The target was the DUF7688 domain-containing protein from Bacteroidales.

Target sequence, possibly a single domain of the protein: MKTEIRQNGKVILSSTDDISIPMIFKNLCGKNFSGDEYRNYLRTVCRDIGVTTGAIEYYAYNVLIEKATIPEF

Starting nanobody, numbered sequentially along the chain: DVQLVESGGGLVQAGGSLRLSCAASGFTFRNPIDYWGRQAPGKGREWVSGIMNIGGYTAYAKSVKGRFTISRDNAKNTLYLQMNNLKPEDTALYYCARASFRNVSEKYWGQGTQVTVSS

The structures and binding outcomes described here were all predictions, with no experimental measurements behind them.

In round 1, binder arginine 30 was mutated to histidine, and the complex was predicted to hold about as well as before. Arg30, in CDR1, had formed a salt bridge with the target's Asp48, whereas histidine found no lasting partner. Losing that charge pair had little apparent cost, which suggested that it contributed little overall. The starting sequence remained the working design.

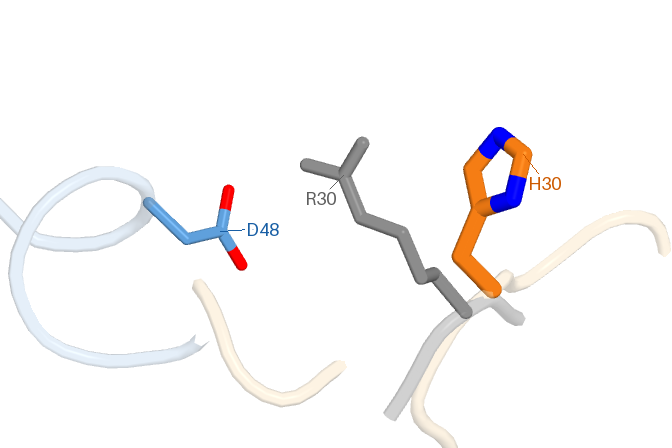
Binder arginine 30 to histidine beside target Asp48, with the old side chain in gray, the new one in orange and the target residue in blue. Throughout, dashed lines are the polar contacts of just the one model drawn; the text goes by what most predictions agree on, which may be fewer bonds.

The round 2 variant, tyrosine 35 to threonine in CDR1, lost a great deal of predicted affinity. Tyr35 had rested against target Ile19 and hydrogen-bonded to target Ser20, and with threonine the binder could not be placed reliably. Threonine also carries a hydroxyl, but it was probably too short to stand in for the ring and its polar tip. Tyr35 was kept.

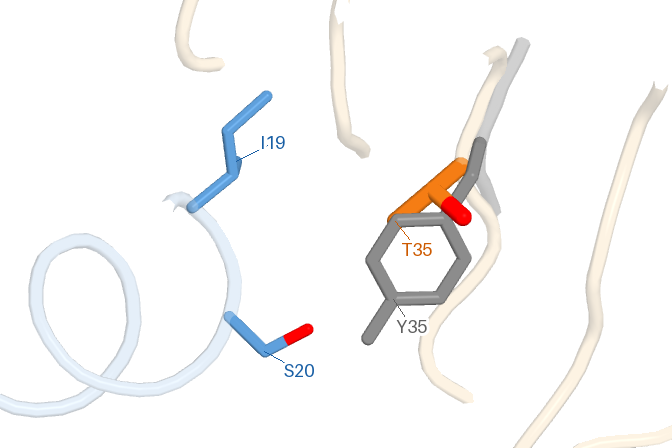
Binder tyrosine 35 to threonine, with target Ile19 and Ser20.

For round 3, glycine 55 to isoleucine in CDR2, computed affinity showed no real departure from the working design. Gly55 had only grazed the target's Asn27, Asn32 and Phe33, while isoleucine settled against Asn27, Phe33 and Tyr41. There was evidently room for a hydrophobic side chain beside these aromatic residues, but filling it brought no clear benefit, and glycine stayed.

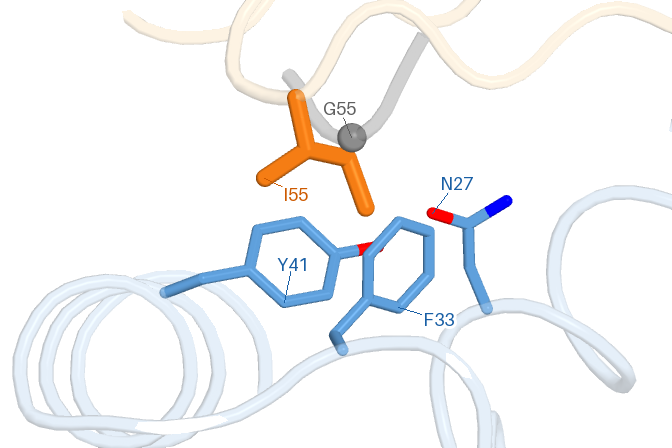
Binder glycine 55 to isoleucine, with target Asn27, Phe33 and Tyr41.

Round 4 changed lysine 107 to serine in CDR3, and the prediction was a severe impairment of binding. Lys107 had made a salt bridge with target Asp17, and the serine variant had no dependable bound arrangement. A short, neutral side chain offers neither the reach nor the charge of lysine, so this salt bridge appeared to matter much more than the one made by binder Arg30. Lysine was retained.

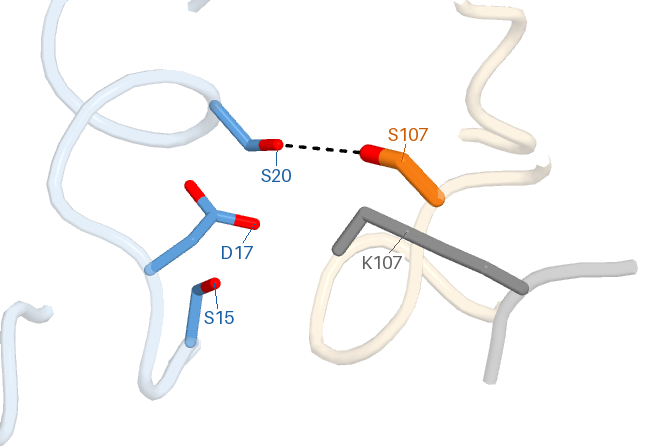
Binder lysine 107 to serine, with target Ser15, Asp17 and Ser20.

The round 5 mutation, methionine 52 to leucine in CDR2, was classed as neutral for predicted affinity. Leucine lay against the same target residues as methionine had: Met23, Ile24 and Asn27. One medium-sized hydrophobic side chain seemed to serve as well as the other, and the working design was left alone.

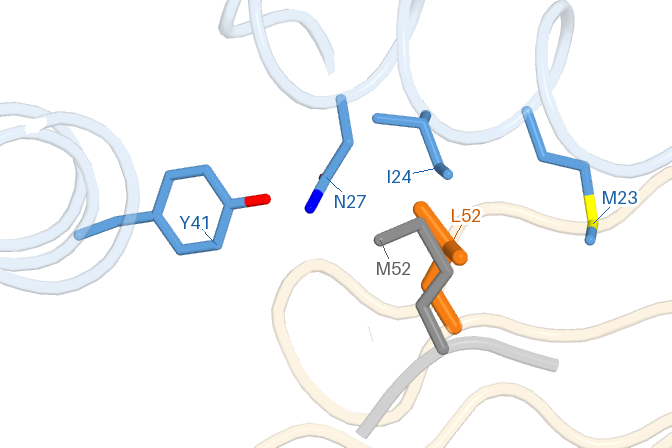
Binder methionine 52 to leucine, with target Met23, Ile24, Asn27 and Tyr41.

Tyrosine 35 to histidine, in round 6, was expected to be highly detrimental to binding relative to the working design. No trustworthy complex emerged to show what became of the contacts with target Ile19 and Ser20. Histidine is aromatic, but it is smaller and more polar than tyrosine, so a ring alone was apparently not enough at this CDR1 position. The mutation was dropped.

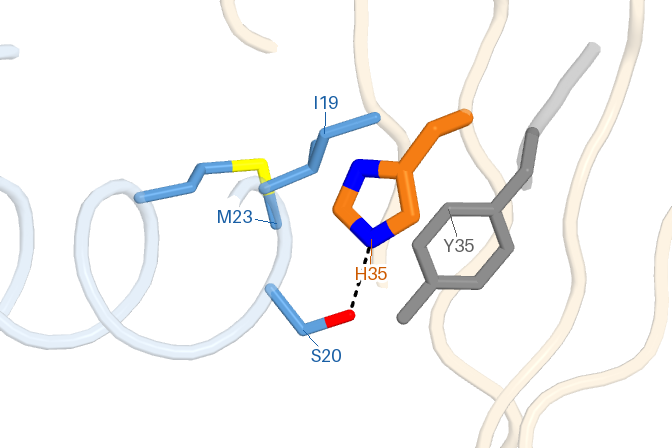
Binder tyrosine 35 to histidine, with target Ile19, Ser20 and Met23.

With tyrosine 35 changed to isoleucine in round 7, the modelled complex weakened. Isoleucine only brushed target Asp17, Ile19 and Ser20, and its side chain could not hydrogen-bond to the serine. Binder Met52 and Tyr57 also lost their packing against target Asn27, which suggested that the disturbance spread to CDR2. The working design kept its tyrosine.

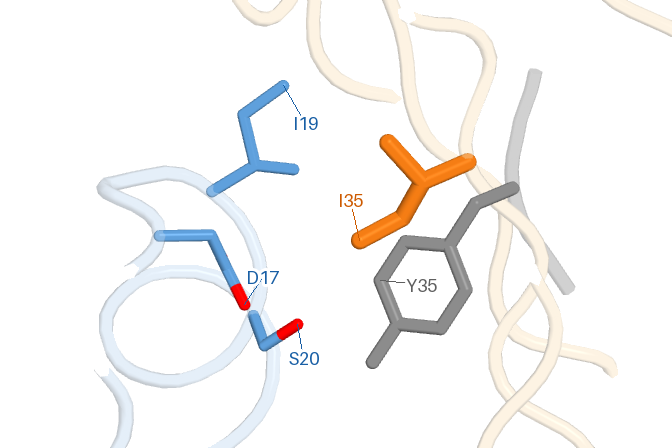
Binder tyrosine 35 to isoleucine, with target Asp17, Ile19 and Ser20.

In round 8, the methionine 52 to asparagine variant lost predicted affinity. Methionine had packed against target Met23, Ile24 and Asn27, but the variant's position on the target was too uncertain for new contacts to be assigned. The neutral amide may have given up that packing without gaining enough in return. It was not carried forward.

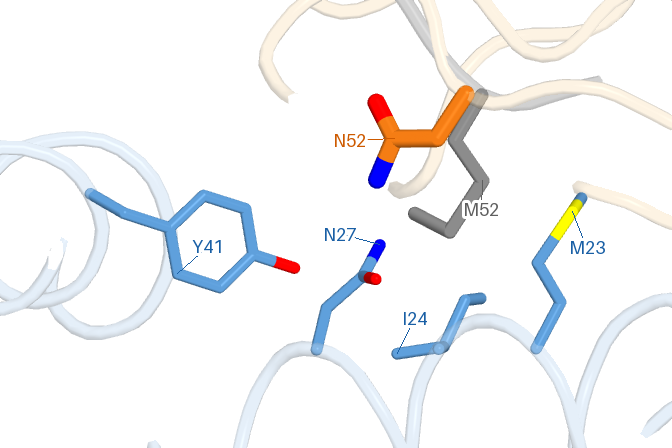
Binder methionine 52 to asparagine, with target Met23, Ile24, Asn27 and Tyr41.

Computed affinity for round 9, valine 104 to leucine in CDR3, was about level with the working design. Val104 had leaned on target Ser20, and the longer leucine reached Ser15 and Ile24 as well. Elsewhere, binder Tyr57 gained a hydrogen bond to target Lys26. The added contacts did not translate into an advantage, so valine stayed.

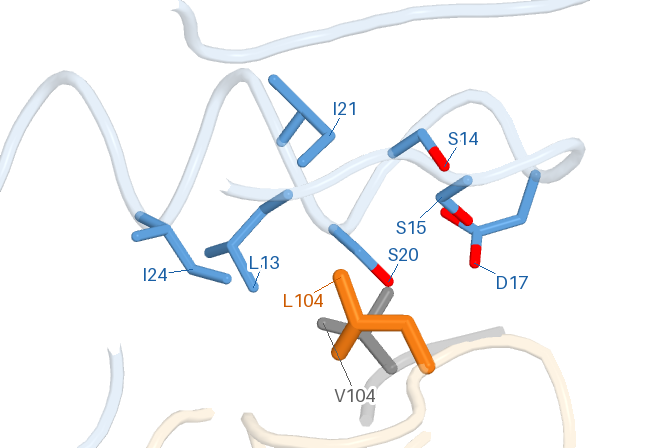
Binder valine 104 to leucine, with target residues including Ser15, Ser20 and Ile24.

Round 10 took tyrosine 57 to threonine in CDR2, a predicted improvement in binding. Tyr57 had hydrogen-bonded to the backbone of target Lys26 and lain against Lys26, Asn27 and Asn32. Threonine instead packed against the target's Met23 and Lys26 and hydrogen-bonded to Asn27 and Asn32. A compact hydroxyl-bearing side chain may have suited this largely polar patch better than a bulky ring. Thr57 entered the working design.

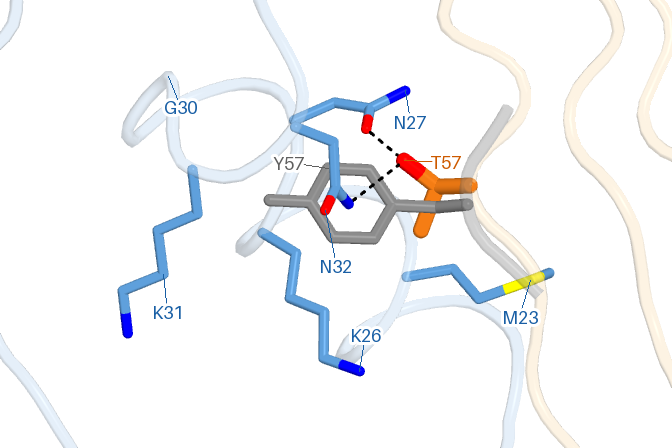
Binder tyrosine 57 to threonine, with target residues including Met23, Lys26, Asn27 and Asn32.

Glycine 50 to phenylalanine, the round 11 mutation, was classed as sharply reducing predicted affinity. Gly50, in CDR2, had made only glancing contact with target Ile19 and Met23, and the phenylalanine variant yielded no convincing placement. The likeliest reading was that there was too little space for a large ring. Gly50 was kept.

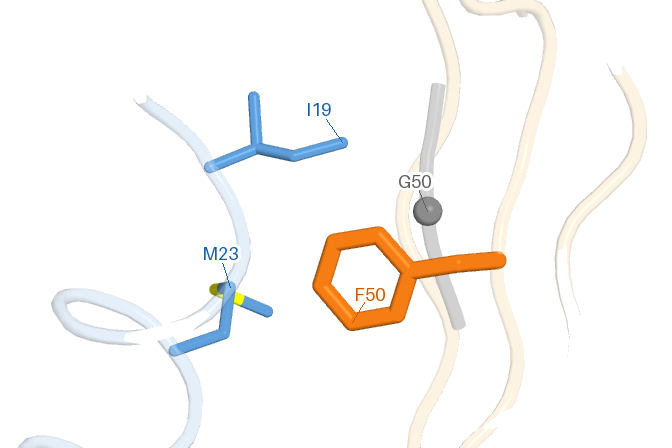
Binder glycine 50 to phenylalanine, with target Ile19 and Met23.

In round 12, tyrosine 35 to arginine was expected to harm binding relative to the working design. Arginine kept the hydrogen bond to target Ser20 but traded the packing against Ile19 for packing and a salt bridge with Asp17. Binder Lys107 lost its own bridge to that aspartate, so the two positive side chains may have competed for it. Binder Trp47 and Val104 gained contact with target Ile19 and Ile21, respectively, while binder Thr57 and Phe101 lost their packing against target Lys26 and Ile49. Tyr35 stayed.

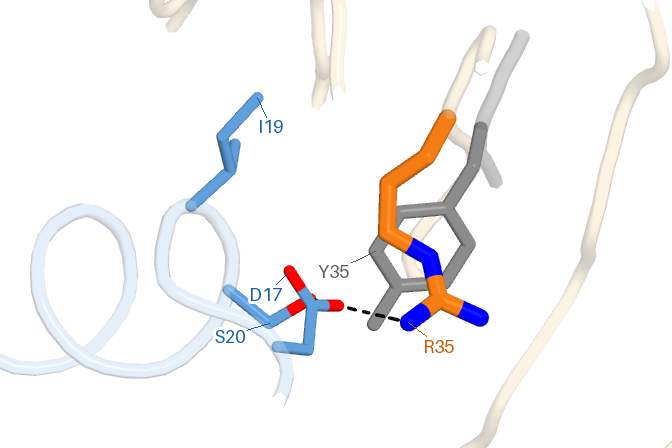
Binder tyrosine 35 to arginine, with target Asp17, Ile19 and Ser20.

After glycine 55 was mutated to tyrosine in round 13, the modelled complex was about as strong as before. Where glycine had scarcely met the target, the ring lay against its Phe33, Glu37 and Tyr41, with a hydrogen bond to the Glu37 backbone. Binder Tyr35, Trp47 and Thr57 gained packing against target Ser20, Ile19 and Asn27, respectively, but Thr57 lost its hydrogen bond to target Asn32. As with isoleucine, bulk here was tolerated without clear reward, and it was not adopted.

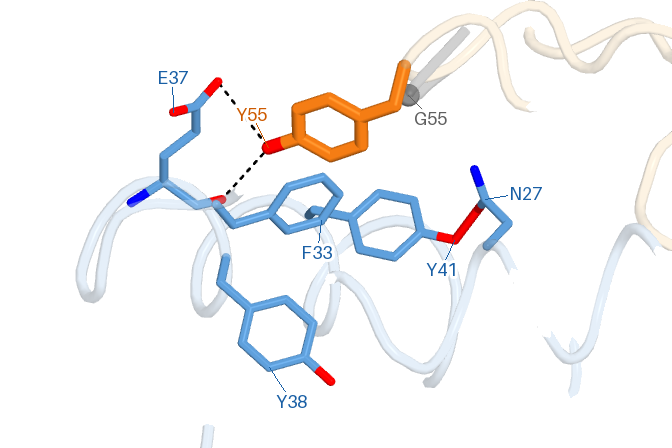
Binder glycine 55 to tyrosine, with target residues including Phe33, Glu37 and Tyr41.

The methionine 52 to tyrosine variant of round 14 lost computed affinity. Tyrosine packed against target Met23, Ile24 and Asn27 just as methionine had, so the contacts did not explain the decline. The larger, stiffer side chain may simply have fitted less comfortably. The mutation was set aside.

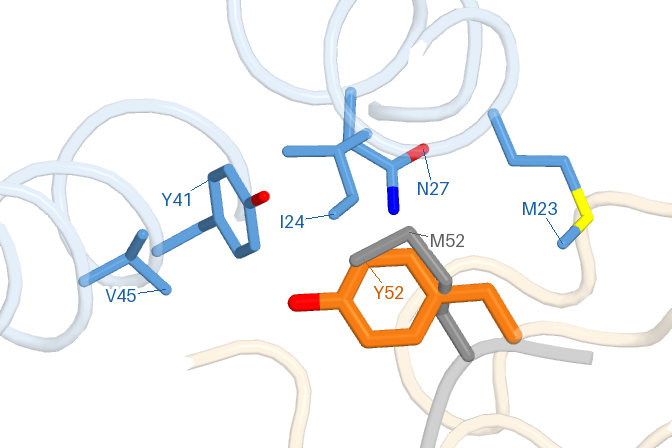
Binder methionine 52 to tyrosine, with target residues including Met23, Ile24 and Asn27.

For round 15, serine 105 to asparagine in CDR3, predicted affinity improved over the working design. Ser105 had only skimmed target Ser14. Asparagine hydrogen-bonded to the backbone of the target's Ser14 and Thr16, also bonded to the Thr16 side chain, and packed against Ser15. Binder Trp47, in the framework, gained contact with target Ile19. The longer amide, able to both donate and accept hydrogen bonds, seemed well matched to the backbone at the end of this target strand. Asn105 was carried forward alongside Thr57.

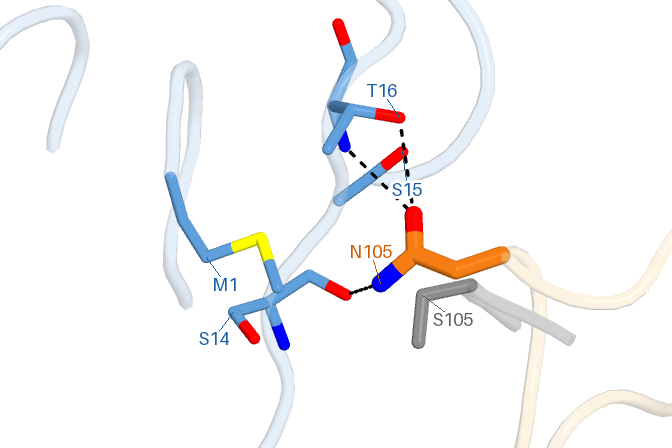
Binder serine 105 to asparagine, with target Met1, Ser14, Ser15 and Thr16.

Round 16 changed methionine 52 to aspartate, and the prediction was a large improvement in binding. Packing against target Met23, Ile24 and Asn27 gave way to a hydrogen bond with Asn27. The binder's Ile54 backbone and Thr57 lost their hydrogen bonds to that asparagine, and Thr57 also lost its bond to target Asn32. In CDR1, Arg30 gained packing and Asn31 a hydrogen bond with target Asp48, while binder Ile33 came to rest against target Ser20.

A carboxylate is a strong hydrogen-bond acceptor, and it may have paired with target Asn27 in a way that let the binder's loops settle more favorably. The decline with the similarly sized asparagine pointed to charge more than size, although that variant lacked Thr57 and Asn105 and so was not a clean comparison. Asp52 joined the working design.

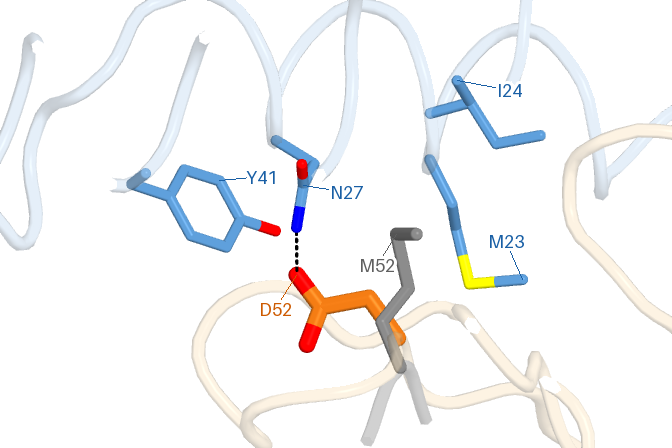
Binder methionine 52 to aspartate, with target Met23, Ile24, Asn27 and Tyr41.

The round 17 mutation, asparagine 31 to tyrosine in CDR1, was classed as neutral for computed affinity. Asn31 had packed against target Val45 and hydrogen-bonded to Asp48. Tyrosine spread across the target's Thr44, Val45 and Asp48, bonding to Thr44 and the Val45 backbone. Binder Arg30 shifted from target Asp48 to Thr44, and binder Ile54 lost its packing against target Tyr41. Gains and losses may have cancelled, and Asn31 was kept.

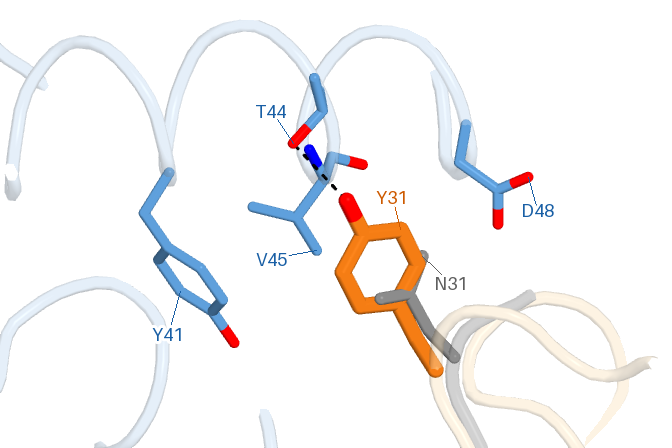
Binder asparagine 31 to tyrosine, with target Tyr41, Thr44, Val45 and Asp48.

The best design overall came from round 16 and combined tyrosine 57 to threonine, serine 105 to asparagine and methionine 52 to aspartate. It was predicted to bind far better than the starting nanobody, and its interface was modelled with confidence.

Final sequence: DVQLVESGGGLVQAGGSLRLSCAASGFTFRNPIDYWGRQAPGKGREWVSGIDNIGGTTAYAKSVKGRFTISRDNAKNTLYLQMNNLKPEDTALYYCARASFRNVNEKYWGQGTQVTVSS

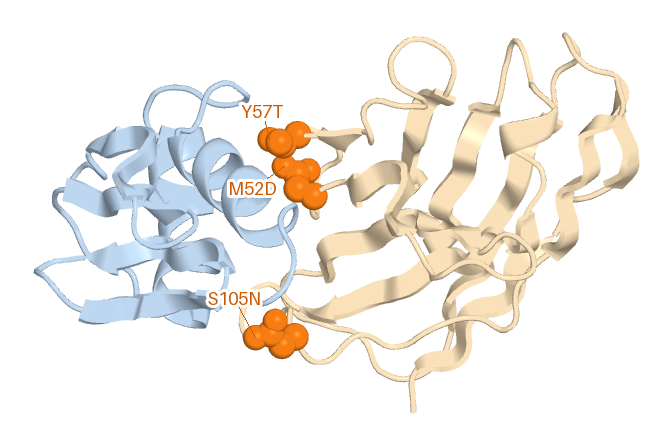
The whole final complex, with the target in pale blue, the binder in pale orange and the side chains that differ from the start as orange spheres.

The predictions favored a binder that kept Tyr35 against target Ile19 and Ser20, and Lys107 paired with target Asp17. They also favored compact polar side chains at three binder positions: aspartate at 52 to hydrogen-bond with target Asn27, threonine at 57 against target Met23 and Lys26, and asparagine at 105 to engage the target backbone at Ser14 and Thr16. Hydrophobic packing surrounded these, including binder Phe101 against target Ile24 and Val45 and binder Ile54 against target Phe33 and Tyr41, although no mutation tested either binder residue.

The changes to avoid, by the same predictions, were threonine, histidine, isoleucine or arginine in place of binder Tyr35, serine in place of Lys107, a large ring in place of Gly50, and asparagine or tyrosine at position 52. Binder positions 30, 31, 55 and 104 tolerated the mutations tried, but larger side chains at the last three touched more of the target without clearly improving predicted binding.